Mutating a nanobody against a Spiribacter AIG2-like protein

The target is the gamma-glutamylcyclotransferase AIG2-like domain-containing protein from Spiribacter.

Target sequence: MKRIFVYGLLRPGFEGAGLLGDARPLGAATTSGLLYDLGGYPGLVPGAGVVHGEICAVDDTRLPALDAFEDYNPADPAGSLYIRTAMTAWLVASGEAIPVQAYRYNRPVPEHAWIPDGDYARYAAGRG

Starting nanobody, numbered sequentially along the chain: QVQLQESGGGLVQPGGSLRLSCAASGSISSKNSMGWYRQTPGNQRELVATITSGGITAYADSLKGRFTISRENAENTVYLQMNSLKPEDTAIYYCKYKGLRDGTLRVDYWGQGTQVTVSS

Backbone model:
């Protein structure tokens, strides 16, 4: 069982949501970092900001499919576009700190593509 | 830069089978993934299946082994074998290509879609 923080295309209503299947949601959450628009998909990178998403509990058997969707190869992290990385997220409802994994972007980001409020669902909805 | 040609859709009775194909041409990166999404009117596009150039597959959980994705790398063509089709599988099926431009920037391309209709 792994807890995954989803902030982009794996969130409900986005193209990868079906890969989570019957994963149990823990709820809305935030994590530390900066969010960038990479041309139709977001990237989370380290930094002094707040990124919004959800935490889902997934069975370990789902990880290969999630990794493939995010272009993460565990045998070659340096060559991967995203890396599944341990971090802390905080549940919005309770403030509880939860150890999670998230797919951090593993390439340089264009500074002008920063999403200031760190919320891709809100960002994508406003850019119809 | 990348063009996708879909084929194999059509009308089939419940319980039948169809095989969709999608050929990618143009500037194909060595690391890429291809796959199928489907969309019904009034709903968002949902994942069906993907396969990487290295052969790693992923399926939407709801399909429960009725669909199989496969890939012919020499021709950059992916196939979706759809068995035991049900009326709820009726949708427009879109091919998607995900690769790299200039070796570093991820780019996505979508096909025009092919209609699959399952009706008695």
């Amino acid at each position: 069982m792994k807890r995954i923080f989803v902030y982009g295309l794996l969130r409900p209503g986005f193209e990868g949501a079906g890969l989570l299947g019957d994963a149990r949601p823990l709820g809305a959450a935030t994590t530390s970092g900066l969010l960038y628009d990479l041309g139709g998909y977001p990237g989370l990178v380290p930094g002094a900001g707040v990124v919004h998403g959800e935490i889902c509990a997934v069975d370990d058997t789902r990880l290969p499919a999630l990794d493939a969707f995010e272009d993460y190869n565990p045998a070659d992290p340096a060559g991967s576009l995203y890396i599944r990385t341990a971090m802390t997220a905080w549940l919005v409802a309770s403030g509880e700190a939860i150890p999670v994994q998230a797919y951090r972007y593993n390439r340089p980001v264009p500074e002008h593509a920063w999403i200031p409020d760190g919320d891709y669902a809100r960002y994508a909805a406003g850019r119809g | 830069q990348v063009q996708l040609q879909e084929s194999g859709g059509g009308l089939v009775q419940p319980g039948g089978s169809l095989r969709l194909s999608c050929a990618a041409s143009g500037s194909i990166s060595s690391k890429n993934s291809m796959g199928w999404y489907r969309q019904t009117p009034g709903n968002q596009r949902e994942l069906v299946a993907t396969i990487t150039s290295g052969g790693i597959t992923a399926y939407a959980d709801s399909l429960k082994g009725r669909f199989t994705i496969s890939r012919e790398n020499a021709e950059n063509t992916v196939y979706l074998q759809m068995n035991s089709l049900k009326p709820e599988d009726t949708a427009i099926y879109y091919c998607k290509y995900k690769g790299l431009r200039d070796g570093t920037l991820r780019v996505d391309y979508w096909g025009q879609g092919t209609q699959v209709t399952v009706s008695s």

Every structure and every change in binding described here is a computed prediction, not a measurement.

The starting design is our first reference. Its Lys31, in CDR1, forms a salt bridge with target Asp76, while its Arg106, in CDR3, lies against target Tyr41 and Leu81 and makes a backbone hydrogen bond to that tyrosine. Can you assess whether K31D/R106L damages binding? It does; predicted binding suffers, and the reference stays. The variant cannot be placed reliably on the target. An aspartate might repel target Asp76, but the effects of the two mutations cannot be separated.

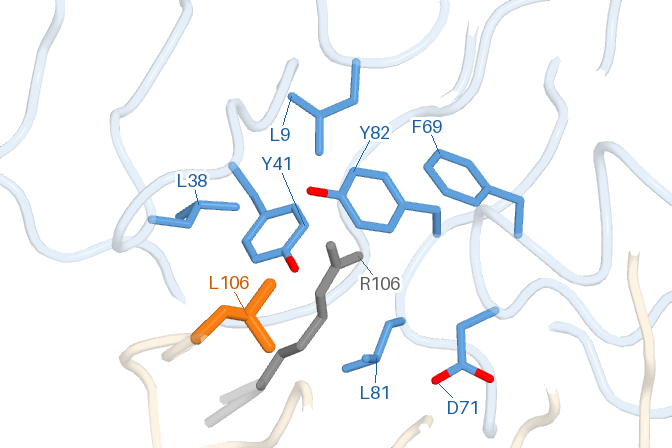
R106L near target Tyr41 and Leu81, with the old side chain gray, the new one orange and target residues blue. Dashes in these pictures mark polar contacts in a single prediction; the text follows the consensus of the predictions, so the two can differ.

The binder's Ala58, in CDR2, rests on Ala65 in a target helix. Does A58V hurt binding? Yes, it hurts predicted binding badly, so we keep alanine. No dependable binding geometry emerges. The fit against the helix may be too close for valine's branched side chain.

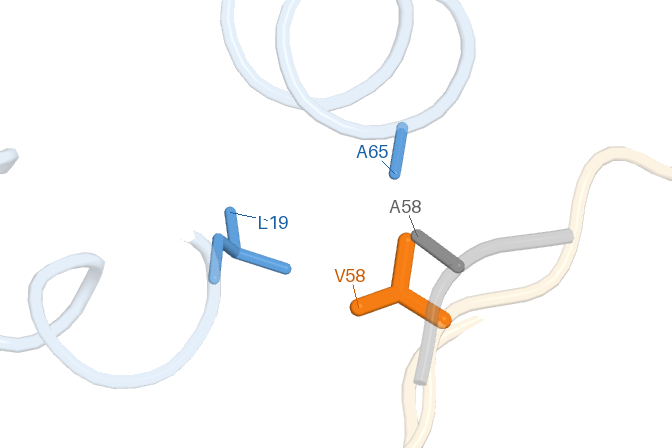
A58V beside target Leu19 and Ala65.

The binder's Asn32, in CDR1, has no consistent partner, while its Arg106 touches target Tyr41 and Leu81. In what direction, if any, would N32Y/R106V move binding? Sharply upward in the prediction, and this variant becomes the reference.

Tyr32 now lies against target Asp71 and Leu81, and Val106 keeps the backbone hydrogen bond to target Tyr41 and the contact with Leu81. The nanobody also shifts: its Ser33 gains hydrogen bonds to target Asp71, its Asp108 meets target Tyr41, and its Asp61 is no longer close to the like charge of target Asp22. The new ring plausibly covers unused surface, though either mutation could drive the gain.

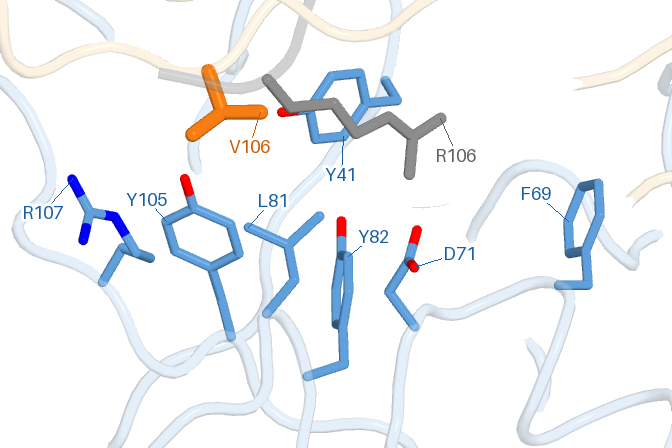
R106V among target Tyr41, Leu81 and Arg107.

The binder's Tyr32 sits on target Asp71 and Leu81. Could you say whether it attaches better after Y32F? No, the nanobody is predicted to attach less well, and tyrosine stays. Phenylalanine touches the same residues, so the contacts do not explain the loss. Perhaps the hydroxyl suits this partly charged patch.

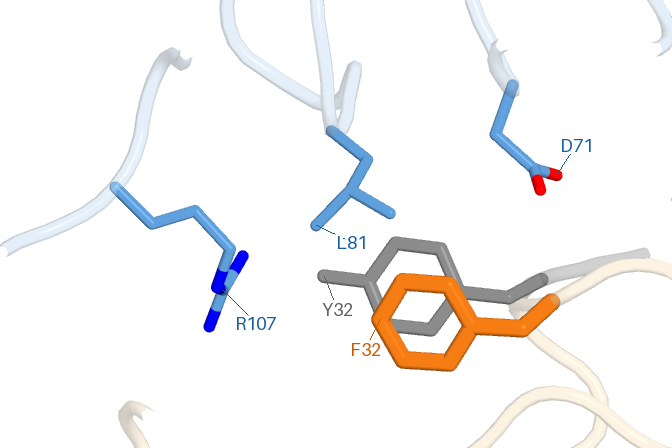
Y32F with target Asp71, Leu81 and Arg107.

In the reference's CDR3, Lys98 leans on target Leu81, and Val107 only grazes target Leu38, Gly39 and Tyr41. Would you judge that K98R/V107W damages binding? It does; predicted binding suffers greatly, and the pair is dropped. The modelled complex is too uncertain to show new contacts. Both side chains grow, so either might crowd the interface.

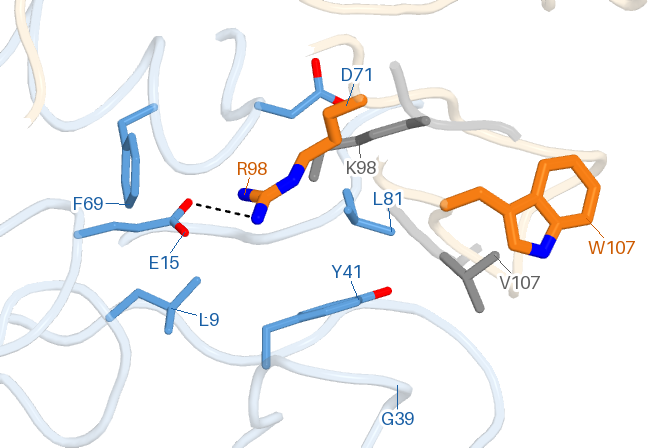
K98R/V107W near target Gly39, Tyr41, Asp71 and Leu81.

The binder's Tyr59, in CDR2, just brushes target Leu19, and its Lys98 still contacts target Leu81. Does Y59V/K98I hurt binding? Yes, the predicted loss is large, and the reference is unchanged. No trustworthy arrangement of the two proteins is found. Isoleucine removes a positive charge near target Asp71, and losing the tyrosine might unsettle the nanobody's own structure, but we cannot tell which matters.

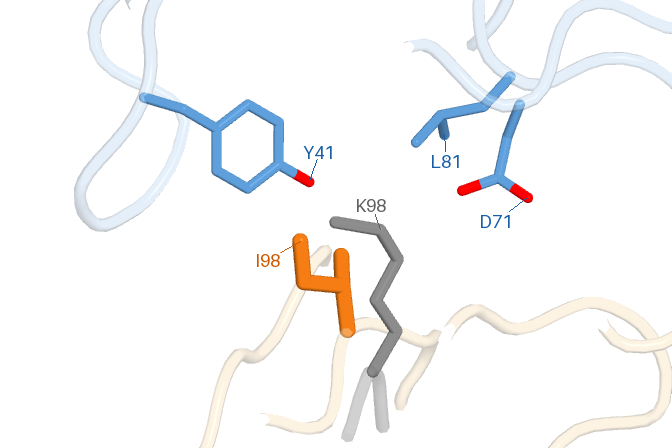
K98I, laid onto the earlier design's pose, with target Tyr41, Asp71 and Leu81.

Further along CDR3, Leu105 contacts target Pro110, while Val106 touches target Leu81 and hydrogen-bonds through its backbone to target Tyr41. Which way, if at all, would L105Y/V106L move binding? Downward, by prediction, so neither mutation is kept.

Both new side chains reach target Leu38 while retaining their old neighbours, and the binder's Tyr32 gains a hydrogen bond to target Arg107. However, Leu106 lacks the backbone hydrogen bond to target Tyr41. That bond may be worth more than the added contacts.

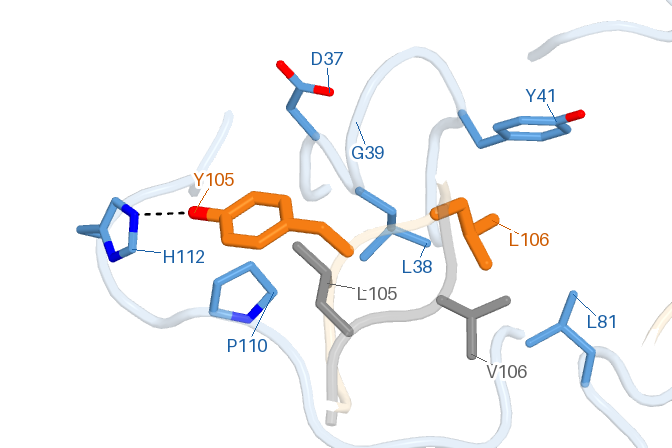
L105Y/V106L with target Leu38, Tyr41, Leu81 and Pro110.

Return to the binder's Lys98, resting on target Leu81. Can you say whether the nanobody attaches better after K98R alone? Yes, it is predicted to attach better, and this is the new reference.

Arg98 keeps the contact with target Leu81 and forms a salt bridge with target Asp71, which its longer reach and broader charged group probably favor. Since K98R/V107W was made from the same reference, we can now trace that pair's loss to the tryptophan, at least alongside Arg98.

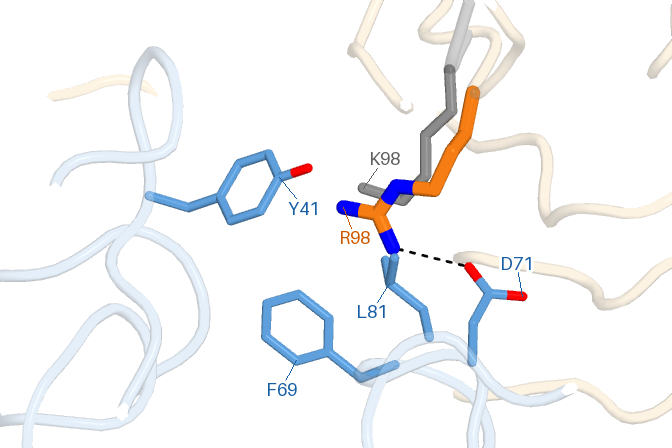
K98R among target Tyr41, Phe69, Asp71 and Leu81.

The binder's Tyr32 now lies against target Asp71, the salt-bridge partner of its Arg98. What is your assessment: does Y32I/R98K damage binding? It does; computed binding falls steeply, and we keep the reference.

Ile32 touches target Asp71 and Leu81, Lys98 pairs with that aspartate, and the binder gains polar contacts to target Glu15 and Tyr41. Yet its Ser33 loses the hydrogen bonds to target Asp71, and its Leu47 loses a backbone hydrogen bond with target Glu15. Those losses may outweigh the gains. Undoing K98R probably explains part of the drop, and its size suggests that isoleucine contributes too.

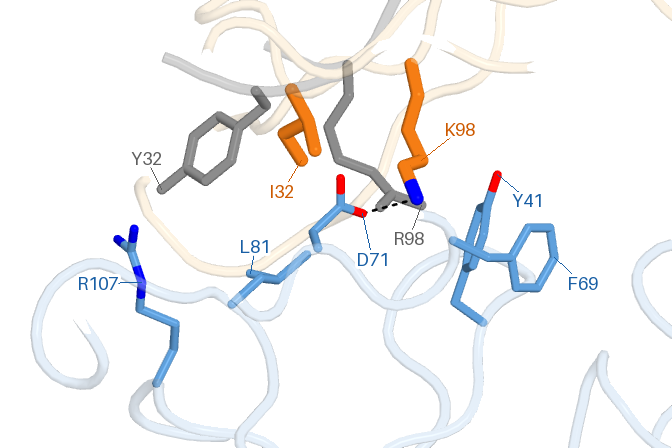
Y32I/R98K with target Tyr41, Asp71 and Leu81.

The binder's Leu100, in CDR3, makes only glancing contact with target Arg107. Does L100Y hurt binding? Yes, it is predicted to hurt a great deal, so leucine remains. The variant settles into no convincing position, and so light an original contact does not explain why. The ring may crowd the interface or alter the loop's shape.

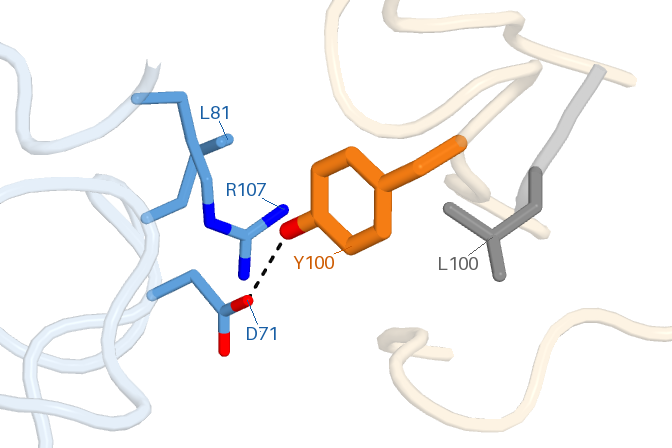
L100Y near target Asp71, Leu81 and Arg107.

The binder's Thr52, in CDR2, sits on Ala68 in a target helix, and its Asp108, in CDR3, lies against target Tyr41. In what direction, if any, would T52L/D108I move binding? Far downward in the prediction, and both mutations are discarded. The new contacts cannot be read with confidence. Leucine may be too large beside the helix, or isoleucine may suit the aspartate's surroundings poorly.

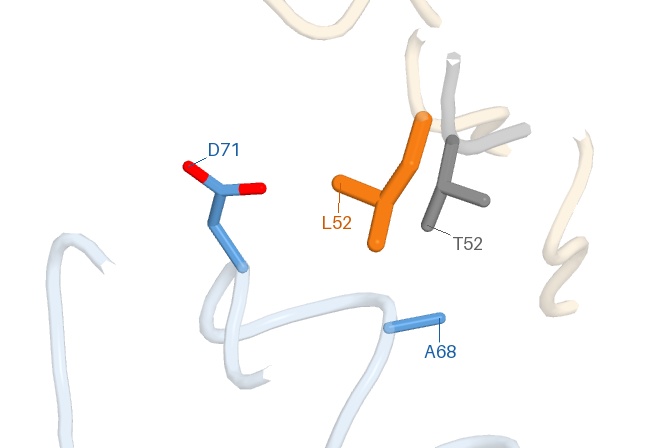
T52L beside target Ala68 and Asp71.

Consider the binder's Tyr32 again, against target Asp71. Could you say whether the nanobody attaches better after Y32N, which restores the starting residue? No, it is expected to attach far less well, so Tyr32 is retained. No reliable complex is predicted. This single mutation shows that the tyrosine matters in its own right, probably because asparagine is too small to cover the same surface.

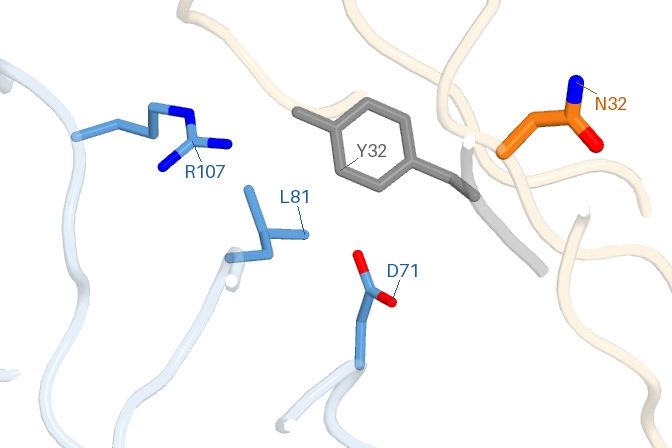
Y32N with target Asp71, Leu81 and Arg107.

Histidine would put a different ring where the binder's Tyr32 meets target Asp71. Can you assess whether Y32H damages binding? It does; predicted binding suffers severely, and the reference holds. The nanobody's placement becomes uncertain. Together with the milder loss for phenylalanine, this suggests that the site prefers a large aromatic ring, ideally with a hydroxyl at its tip.

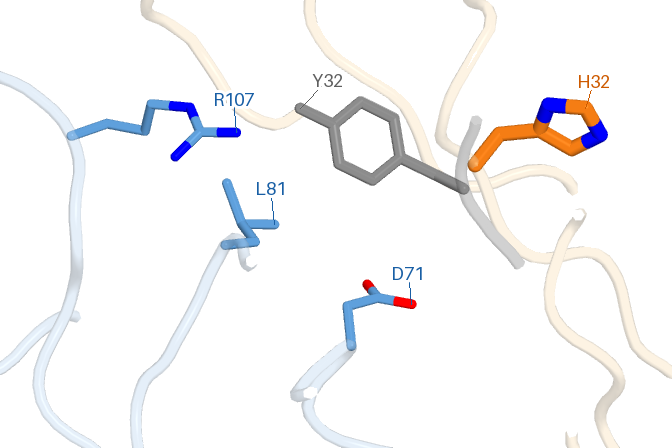
Y32H beside target Asp71, Leu81 and Arg107.

In the binder's CDR2, Gly54 has no lasting contact with the target, and Ile56 rests on target Ala68. Does G54D/I56M hurt binding? No, it is predicted to help, and the variant becomes the reference.

Asp54 forms a hydrogen bond with Asn73 in a target loop, pairing a carboxylate acceptor with a polar neighbour. Met56 only skims target Ala68, and the binder's Ala60 loses contact with target Gly18. The new bond is a plausible source of the gain, but neither mutation is tested alone.

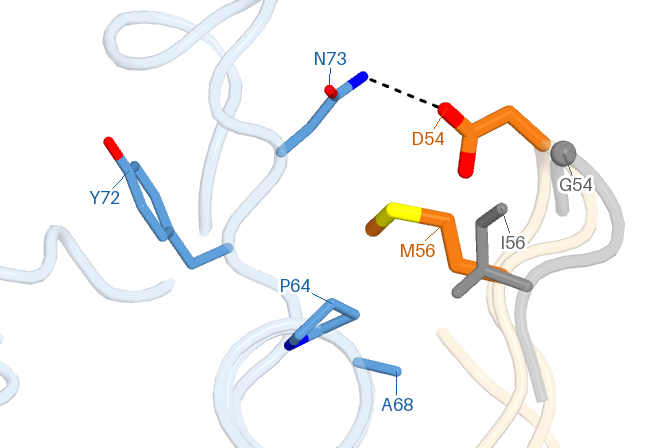
G54D/I56M near target Pro64, Ala68, Tyr72 and Asn73.

The binder's Tyr59 lightly touches target Leu19, while its Arg98 pairs with target Asp71 and leans on Leu81. Where, if anywhere, would Y59H/R98M move binding? Steeply downward, by prediction, so the reference stands. No well-defined complex emerges. Methionine is long but uncharged and cannot make the salt bridge, a likely cost, although His59 may share the responsibility.

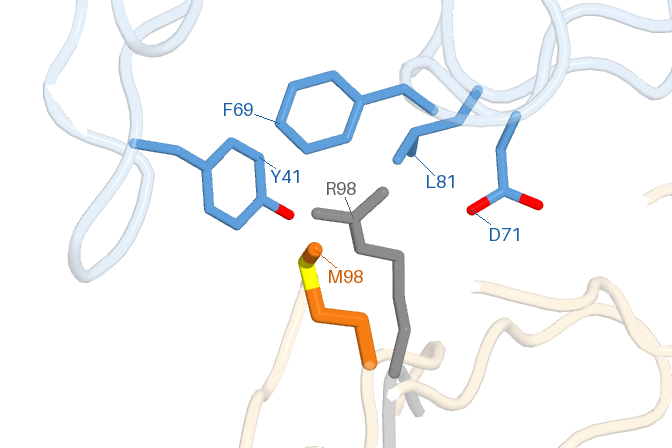
R98M, laid onto the earlier design's pose, with target Tyr41, Asp71 and Leu81.

The best design overall carries N32Y/G54D/I56M/K98R/R106V. It is predicted to bind far better than the starting nanobody, with a confidently modelled interface.

Final sequence: QVQLQESGGGLVQPGGSLRLSCAASGSISSKYSMGWYRQTPGNQRELVATITSDGMTAYADSLKGRFTISRENAENTVYLQMNSLKPEDTAIYYCKYRGLRDGTLVVDYWGQGTQVTVSS

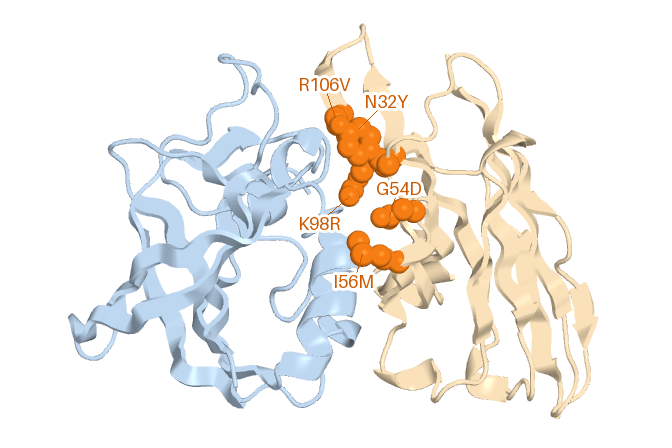
The whole final complex, with the target pale blue, the binder pale orange and side chains that differ from the start as orange spheres.

So what does this target want from a binder? The predictions favor close engagement of its loop residues Asp71 and Leu81. On the binder, that means tyrosine at 32 to cover both, Ser33 to hydrogen-bond to the aspartate, and arginine at 98 to supply a salt bridge. The favored designs also have valine at 106, with its backbone hydrogen bond to target Tyr41 intact. Aspartate at 54, reaching target Asn73, is favored when introduced with methionine at 56.

The framework and CDR2 carry much of the remaining modelled interface. The binder's Tyr37, Arg45 and Leu47 gather around target Glu15, its Leu47 and Thr50 cover target Phe69, and its Asp61 pairs with target Arg62. Its compact Ala58 and Thr52 fit against target Ala65 and Ala68.

The predictions argue against extra bulk in the form of valine at binder position 58, tyrosine at 100 or tryptophan at 107, and against replacing Tyr32. They also disfavor removing the charge at 98, replacing Tyr59, Thr52 or Asp108, and putting leucine at 106, though that evidence comes only from paired mutations. Added contacts appear to be a poor trade when they cost an existing backbone hydrogen bond.